Interviewer: The target is small ribosomal subunit protein uS9c from Bryopsidineae: MLSKIGRRKTAIANVLIYEGNGEIVINDLDLETYMQYNPFCIHLINKPFSILGLEGKYRTIIKVSGGGLVGQAEASLLAVARVLEKLNPSYRLILKNKGYLTQNAREKERRKYGLKKARKAPQFSKR

The starting minibinder is: PPKKISKKKLIKELEKEFRNDPDFPDYAALITDPNNPKLATLIFGYYDGEQKEIEFELVPDED

A model of the two together, with the target as the first chain:
Amino acid sequence: MLSKIGRRKTAIANVLIYEGNGEIVINDLDLETYMQYNPFCIHLINKPFSILGLEGKYRTIIKVSGGGLVGQAEASLLAVARVLEKLNPSYRLILKNKGYLTQNAREKERRKYGLKKARKAPQFSKR
Amino acid sequence: PPKKISKKKLIKELEKEFRNDPDFPDYAALITDPNNPKLATLIFGYYDGEQKEIEFELVPDED
């Protein structure tokens, strides 16, 4: 069982984060249920929030596919960390020191066969 | 000028698009400024692309 953040070749995670009550939902299930109550996976996904002191501040919705449960948890962690880094530049240093942001461009490039598809802005501007 | 939308409606539409649109950005976050609660910024991007931001002006929810 070798796993490294950002190296799960078959697991892909997409994440939407906004202010909320700290709930984490994965594939429409609460975190614990989706991760089959595996404490390692649950801890892994909670950890960026706890390290930054953001428990209870955000609602996180994650969509994962591919790989196994641990790989999906690792992909989710990477996605969450990248979003949290963008929320506040000071979070970047903390997350980088924990290894959550180590390699991104090469891993993304290998997974992005949909690049030539529409790079559309979200449709919320239709108002 | 920023588009006007209620926070509740914006979140509802974000979640709907996140679930249903296969081309939805790889990551997205909606941020409100505690010093300017009428302003929300959607940060989003693709893992292989540049991050982008869109600002929204939040209007009151209707419940």

Where do they meet?

Designer: The binder's first strand pairs with the target's backbone at Val15 and Ile17. Its helix lies over the target's sheet, while its other strands reach the target's Lys86 and the tail around Phe124. All structures and binding effects here are computed, not measured.

Interviewer: What does Phe24Val + Leu42Phe do to the binder?

Designer: Computed binding goes down, so the start remains the parent. Val24 gains contact with the target's Asn14, but position 42 moves from the target's Phe124 to Pro122. The larger ring may fit poorly beside Phe124, though either swap could be responsible.

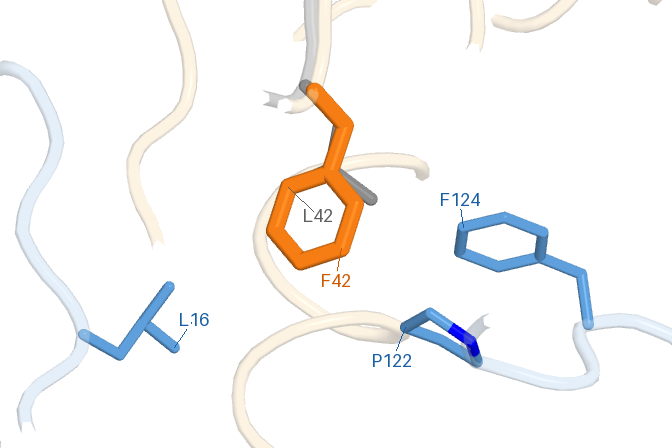
Leu42Phe near target Leu16, Pro122 and Phe124, with the old side chain gray, the new one orange and target residues blue. Dashes in these pictures mark polar contacts in a single prediction; the text counts only contacts that most of the models share.

Interviewer: And Ile5Leu + Phe18Trp?

Designer: That mutant is inferior by the score. Position 5, in a loop, hardly engages the target. In the helix, Trp18 keeps Phe18's contacts with the target's Asn14, Leu16, Ile61, Ile62 and Lys63 but loses Val15. Tryptophan may be too bulky for this largely hydrophobic patch.

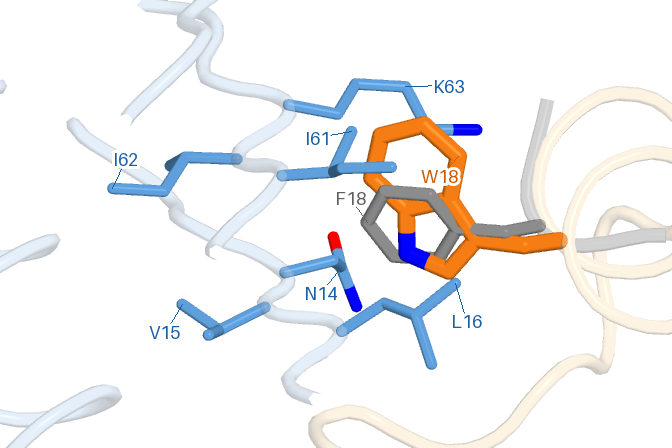
Phe18Trp among target Asn14, Val15, Leu16, Ile61, Ile62 and Lys63.

Interviewer: What about Pro1Gly alone?

Designer: It is predicted to boost binding and becomes the parent. Neither residue holds a lasting contact from the binder's tip, so the interface offers no explanation.

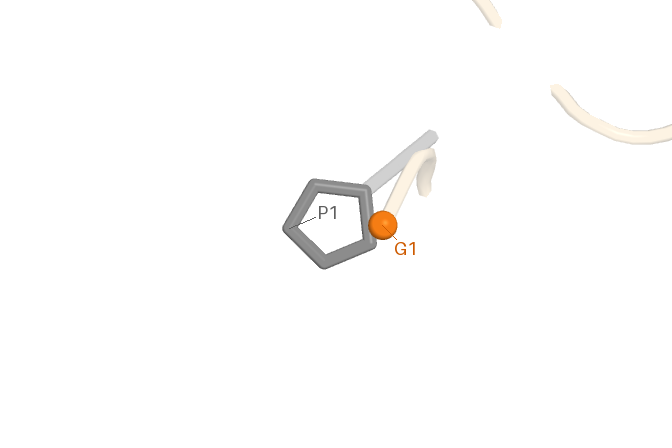
Pro1Gly, with no target residue close enough to draw.

Interviewer: How does Asp21Glu + Phe56Pro fare?

Designer: Computed binding falls. Loop position 21 gives up only a faint contact with the target's Lys120. Phe56 lay against the target's Phe124, which proline merely grazes, and the binder's Leu14 and Leu42 lose that ring too. Proline lacks a backbone NH and may disturb the third strand, loosening this hydrophobic cluster.

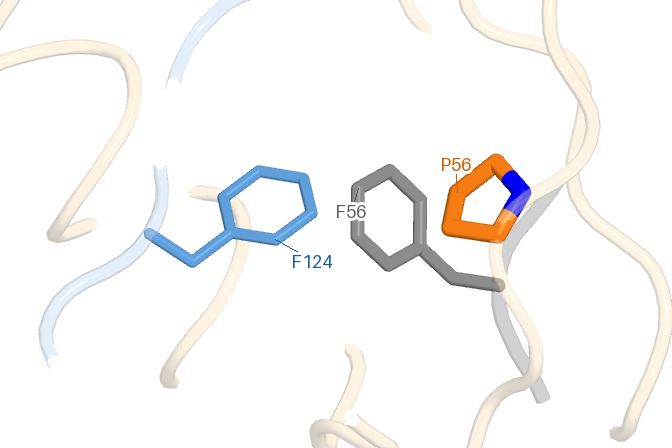
Phe56Pro beside target Phe124.

Interviewer: Ile5Val + Thr32Asn?

Designer: The score is level, and the parent stays. Position 5 remains out of contact. On the first strand, Asn32 touches the target's Glu19 without Thr32's hydrogen bond, suggesting that bond is dispensable.

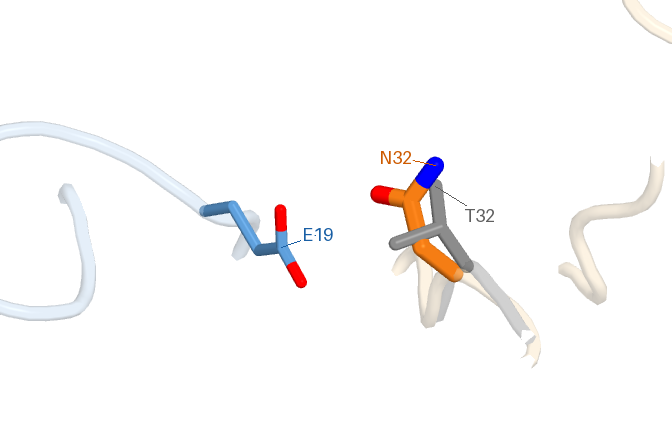
Thr32Asn beside target Glu19.

Interviewer: What happens with Phe18Ile + Phe24Met?

Designer: Computed binding drops sharply. Met24 meets the target's Pro122 just as Phe24 does in the parent. Ile18 keeps the target's Asn14, Val15 and Leu16 but loses Ile61, Ile62 and Lys63, including a hydrogen bond from its backbone. I suspect this shorter, beta-branched residue cannot span the sheet.

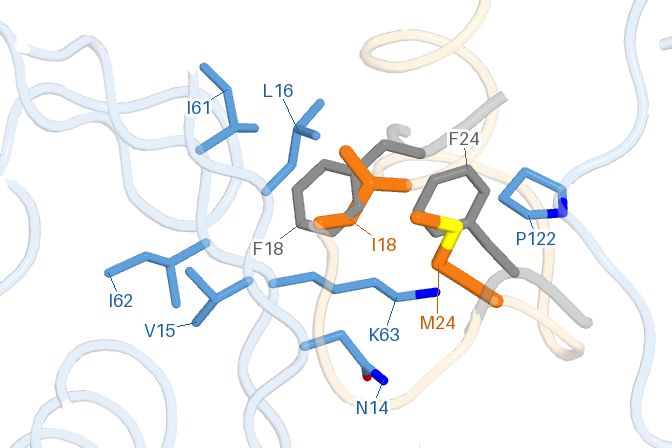
Phe18Ile + Phe24Met with target Asn14 to Leu16, Ile61 to Lys63, and Pro122.

Interviewer: And Asp26Gln + Tyr47Val?

Designer: This mutant is superior by the score and takes over as parent. Gln26 keeps the strand pairing with the target's Val15, but trades bonds to Asn14 and Arg111 for a hydrogen bond and packing with Arg82. Tyr47 had engaged the target's Ala13 and Arg82, whereas Val47 only brushes the surface. The smaller loop residue may make room for glutamine, but neither swap can be credited alone.

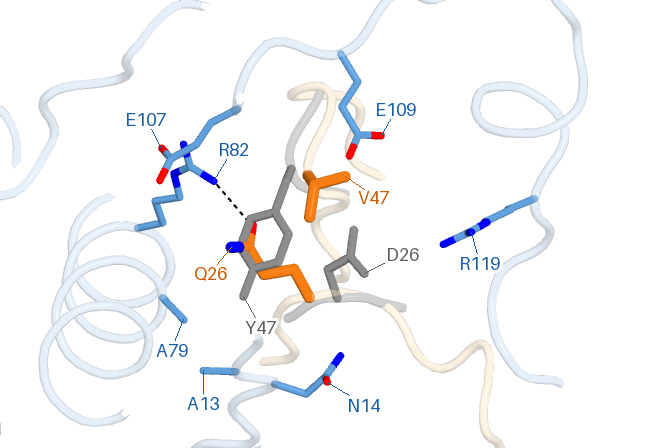
Asp26Gln + Tyr47Val near target Ala13, Asn14, Ala79 and Arg82.

Interviewer: What comes of Glu13Asp + Thr32Asp?

Designer: There is little predicted change, and the parent stands. The shorter Asp13 retreats from the target's Phe124, while Asp32 replaces a hydrogen bond to the target's Glu19 with a close approach of like charges. Both look unfavorable, yet the pair is tolerated.

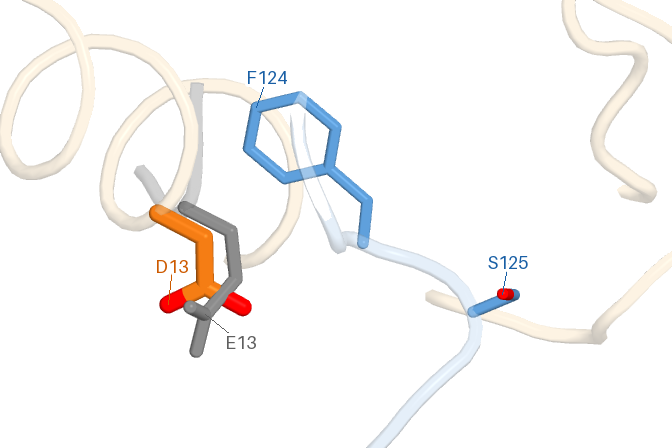
Glu13Asp near target Phe124 and Ser125.

Interviewer: Does Lys3Glu matter?

Designer: Computed binding holds steady, so it is left out. Lys3 only skims the target's Phe124 and Lys126, and Glu3 finds no stable partner. This loop position seems too peripheral for its charge to count.

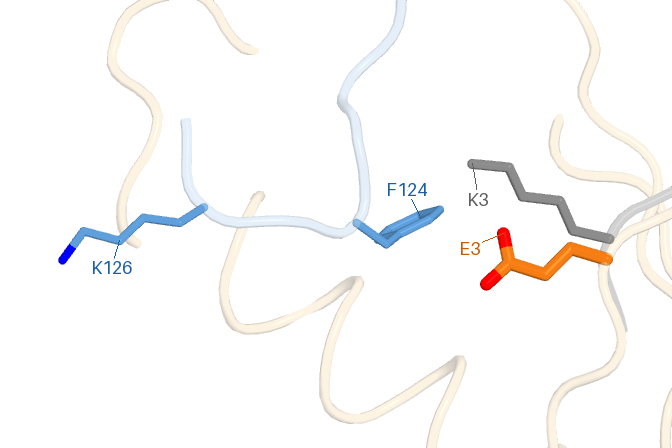
Lys3Glu near target Phe124 and Lys126.

Interviewer: How about Ile31Gln + Gln51Val?

Designer: Computed binding goes up, making this the parent. Gln31 preserves packing with the target's Leu87 and adds a hydrogen bond to its backbone. Val51 stays against the target's Lys86, which now also meets the binder's Ile43 and forms a salt bridge with its Glu53. Valine suits a strand and can cushion lysine's hydrocarbon stem, so both swaps plausibly contribute.

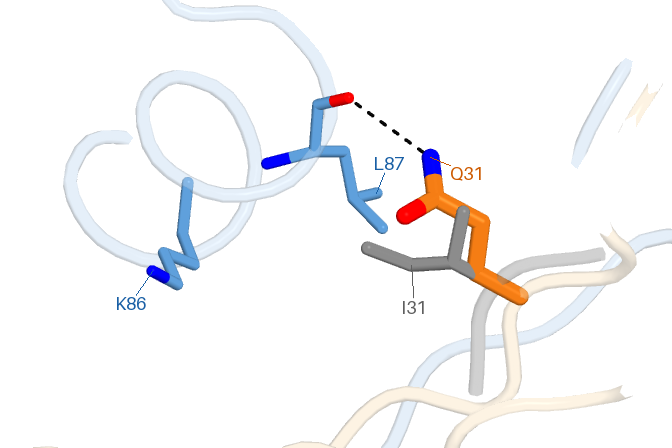
Ile31Gln beside target Lys86 and Leu87.

Interviewer: Tyr27Asp + Val47Tyr?

Designer: It is predicted to diminish binding greatly, and the pose is too uncertain to assign contacts. In the parent, Tyr27 reaches from the first strand to Arg82, Val83 and Lys86 on a target helix, a surface that aspartate probably cannot cover. Restoring Tyr47 could also crowd the binder's Gln26.

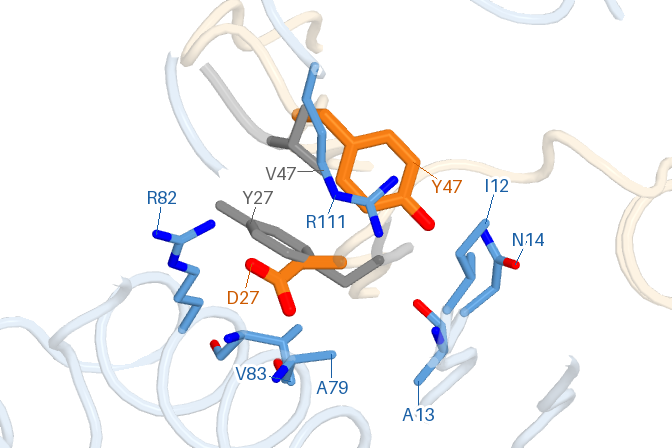
Tyr27Asp + Val47Tyr laid onto the parent's pose, near target Ala13, Arg82 and Val83.

Interviewer: What about Phe44Met + Ile54Leu?

Designer: It ties with the parent, which stays. Met44 retains the target's Pro122 but releases Phe124, while position 54 goes from grazing Pro122 to resting on Ala121. These strand positions seem to accept other hydrophobic shapes against the tail.

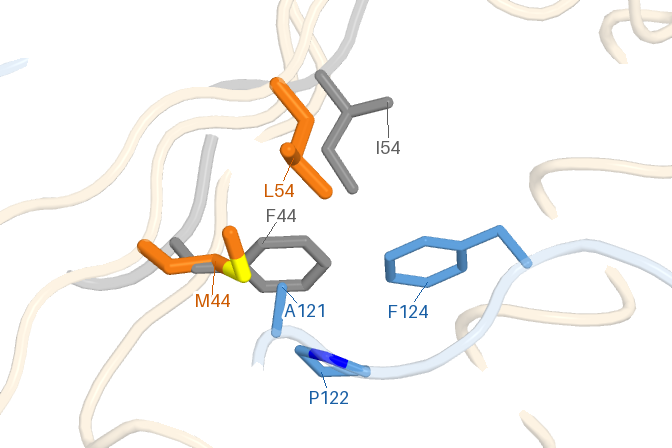
Phe44Met + Ile54Leu with target Ala121, Pro122 and Phe124.

Interviewer: And Glu50Tyr?

Designer: Predicted binding is essentially unchanged, so Glu50 remains. Its salt bridge from the third strand to the target's Arg119 gives way to packing by tyrosine. Aromatic rings sit well against arginine, which may offset the loss.

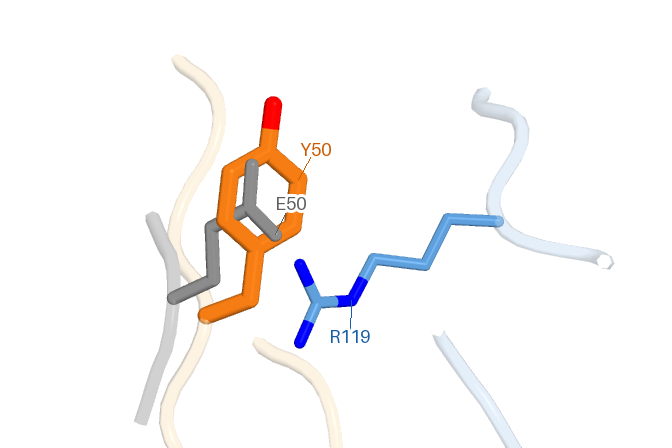
Glu50Tyr beside target Arg119.

Interviewer: How does Ile11Leu + Tyr27Gln compare?

Designer: It is far inferior by the score. Leu11 keeps the helix's contact with the target's Tyr18. Gln27 touches the target's Val15 and Val83 but abandons Arg82 and Lys86, and the bonds those two make with the binder's Gln26 and Glu53 vanish. Both mutants lacking Tyr27 fare badly, suggesting its ring organizes this patch, though neither isolates it.

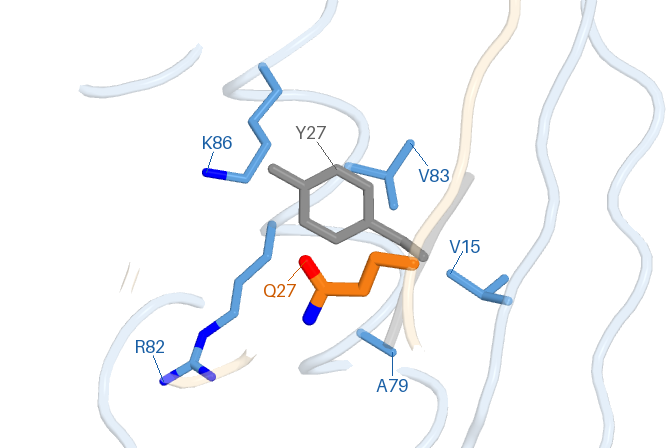
Tyr27Gln among target Val15, Ala79, Arg82, Val83 and Lys86.

Interviewer: Lys52Trp?

Designer: The score hardly moves, and the parent is kept. From the third strand, Lys52 leans on the target's Ala121, while tryptophan only brushes Ala121 and Arg119. The extra bulk apparently finds no pocket.

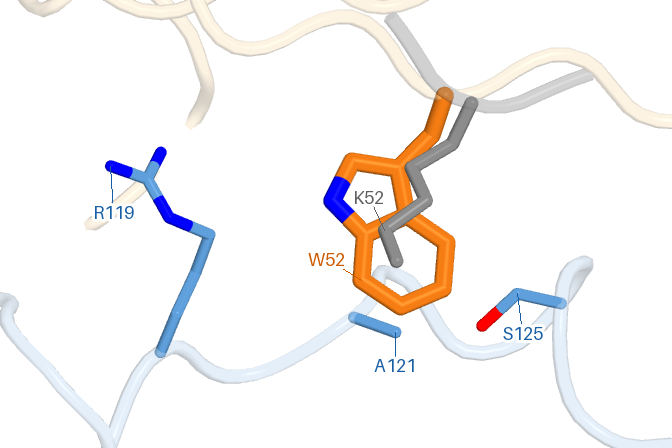
Lys52Trp near target Arg119, Ala121 and Ser125.

Interviewer: What does Phe18Leu + Arg19Lys do?

Designer: Computed binding is comparable, so neither swap is adopted. Leu18 loses the target's Val15, Leu16 and Ile62 but, unlike isoleucine, still reaches Ile61 and Lys63. Where Arg19 grazed the target's Lys63, Lys19 bonds to it through the backbone and forms a salt bridge with the target's Asp28, possibly compensating.

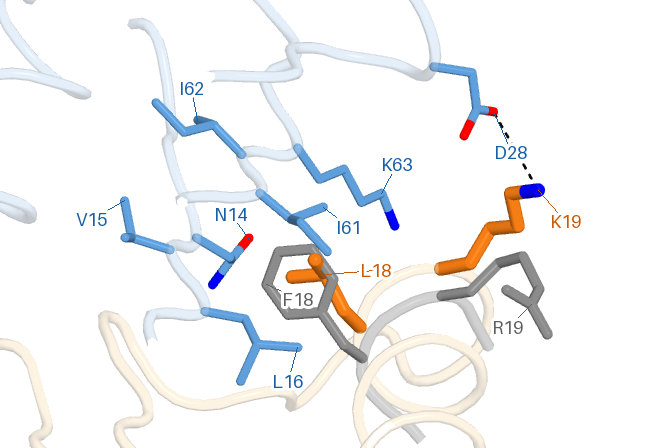
Phe18Leu + Arg19Lys with target Asn14, Asp28, Ile61 and Lys63.

Interviewer: And Leu42Gln + Glu50Arg?

Designer: The mutant scores much like the parent and does not replace it. Gln42 leaves the target's Phe124, as do the binder's Glu13 and Leu14, and Arg50 loses the salt bridge to the target's Arg119. The pose also shifts, so I would hesitate to call those contacts unnecessary.

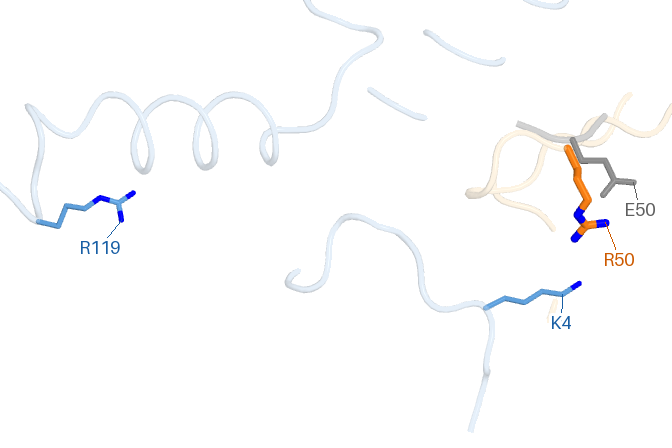
Glu50Arg near target Lys4 and Arg119.

Interviewer: Which design comes out best overall?

Designer: The one carrying Pro1Gly + Asp26Gln + Ile31Gln + Tyr47Val + Gln51Val. It is far superior to the start by the score, with a confidently predicted interface.

Its sequence is: GPKKISKKKLIKELEKEFRNDPDFPQYAALQTDPNNPKLATLIFGYVDGEVKEIEFELVPDED

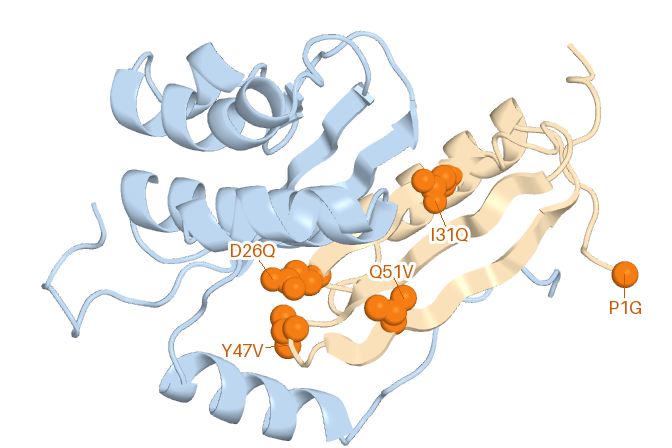
The final complex, with the target pale blue, the binder pale orange and side chains that differ from the start as orange spheres.

Interviewer: So what does this target want from a binder?

Designer: The predictions favor backbone pairing of binder positions 26, 28 and 30 with the target's Val15 and Ile17, flanked by hydrophobic anchors. Position 18 needs to reach the target's Ile61 and Lys63, as phenylalanine does and leucine can alongside Lys19. Tyr27 should cover the target's Arg82, Val83 and Lys86.

Around that helix, they favor Gln26 with a small Val47, and Gln31 with Val51, allowing hydrogen bonds to the target's Arg82 and Leu87 and a salt bridge from Glu53 to its Lys86. The target's Phe124 suits a hydrophobic cluster including Leu14 and Phe56, although the tail tolerates considerable variation.

The swaps to avoid, each judged within a pair, are aspartate or glutamine at 27, isoleucine or tryptophan at 18, proline at 56 and possibly phenylalanine at 42.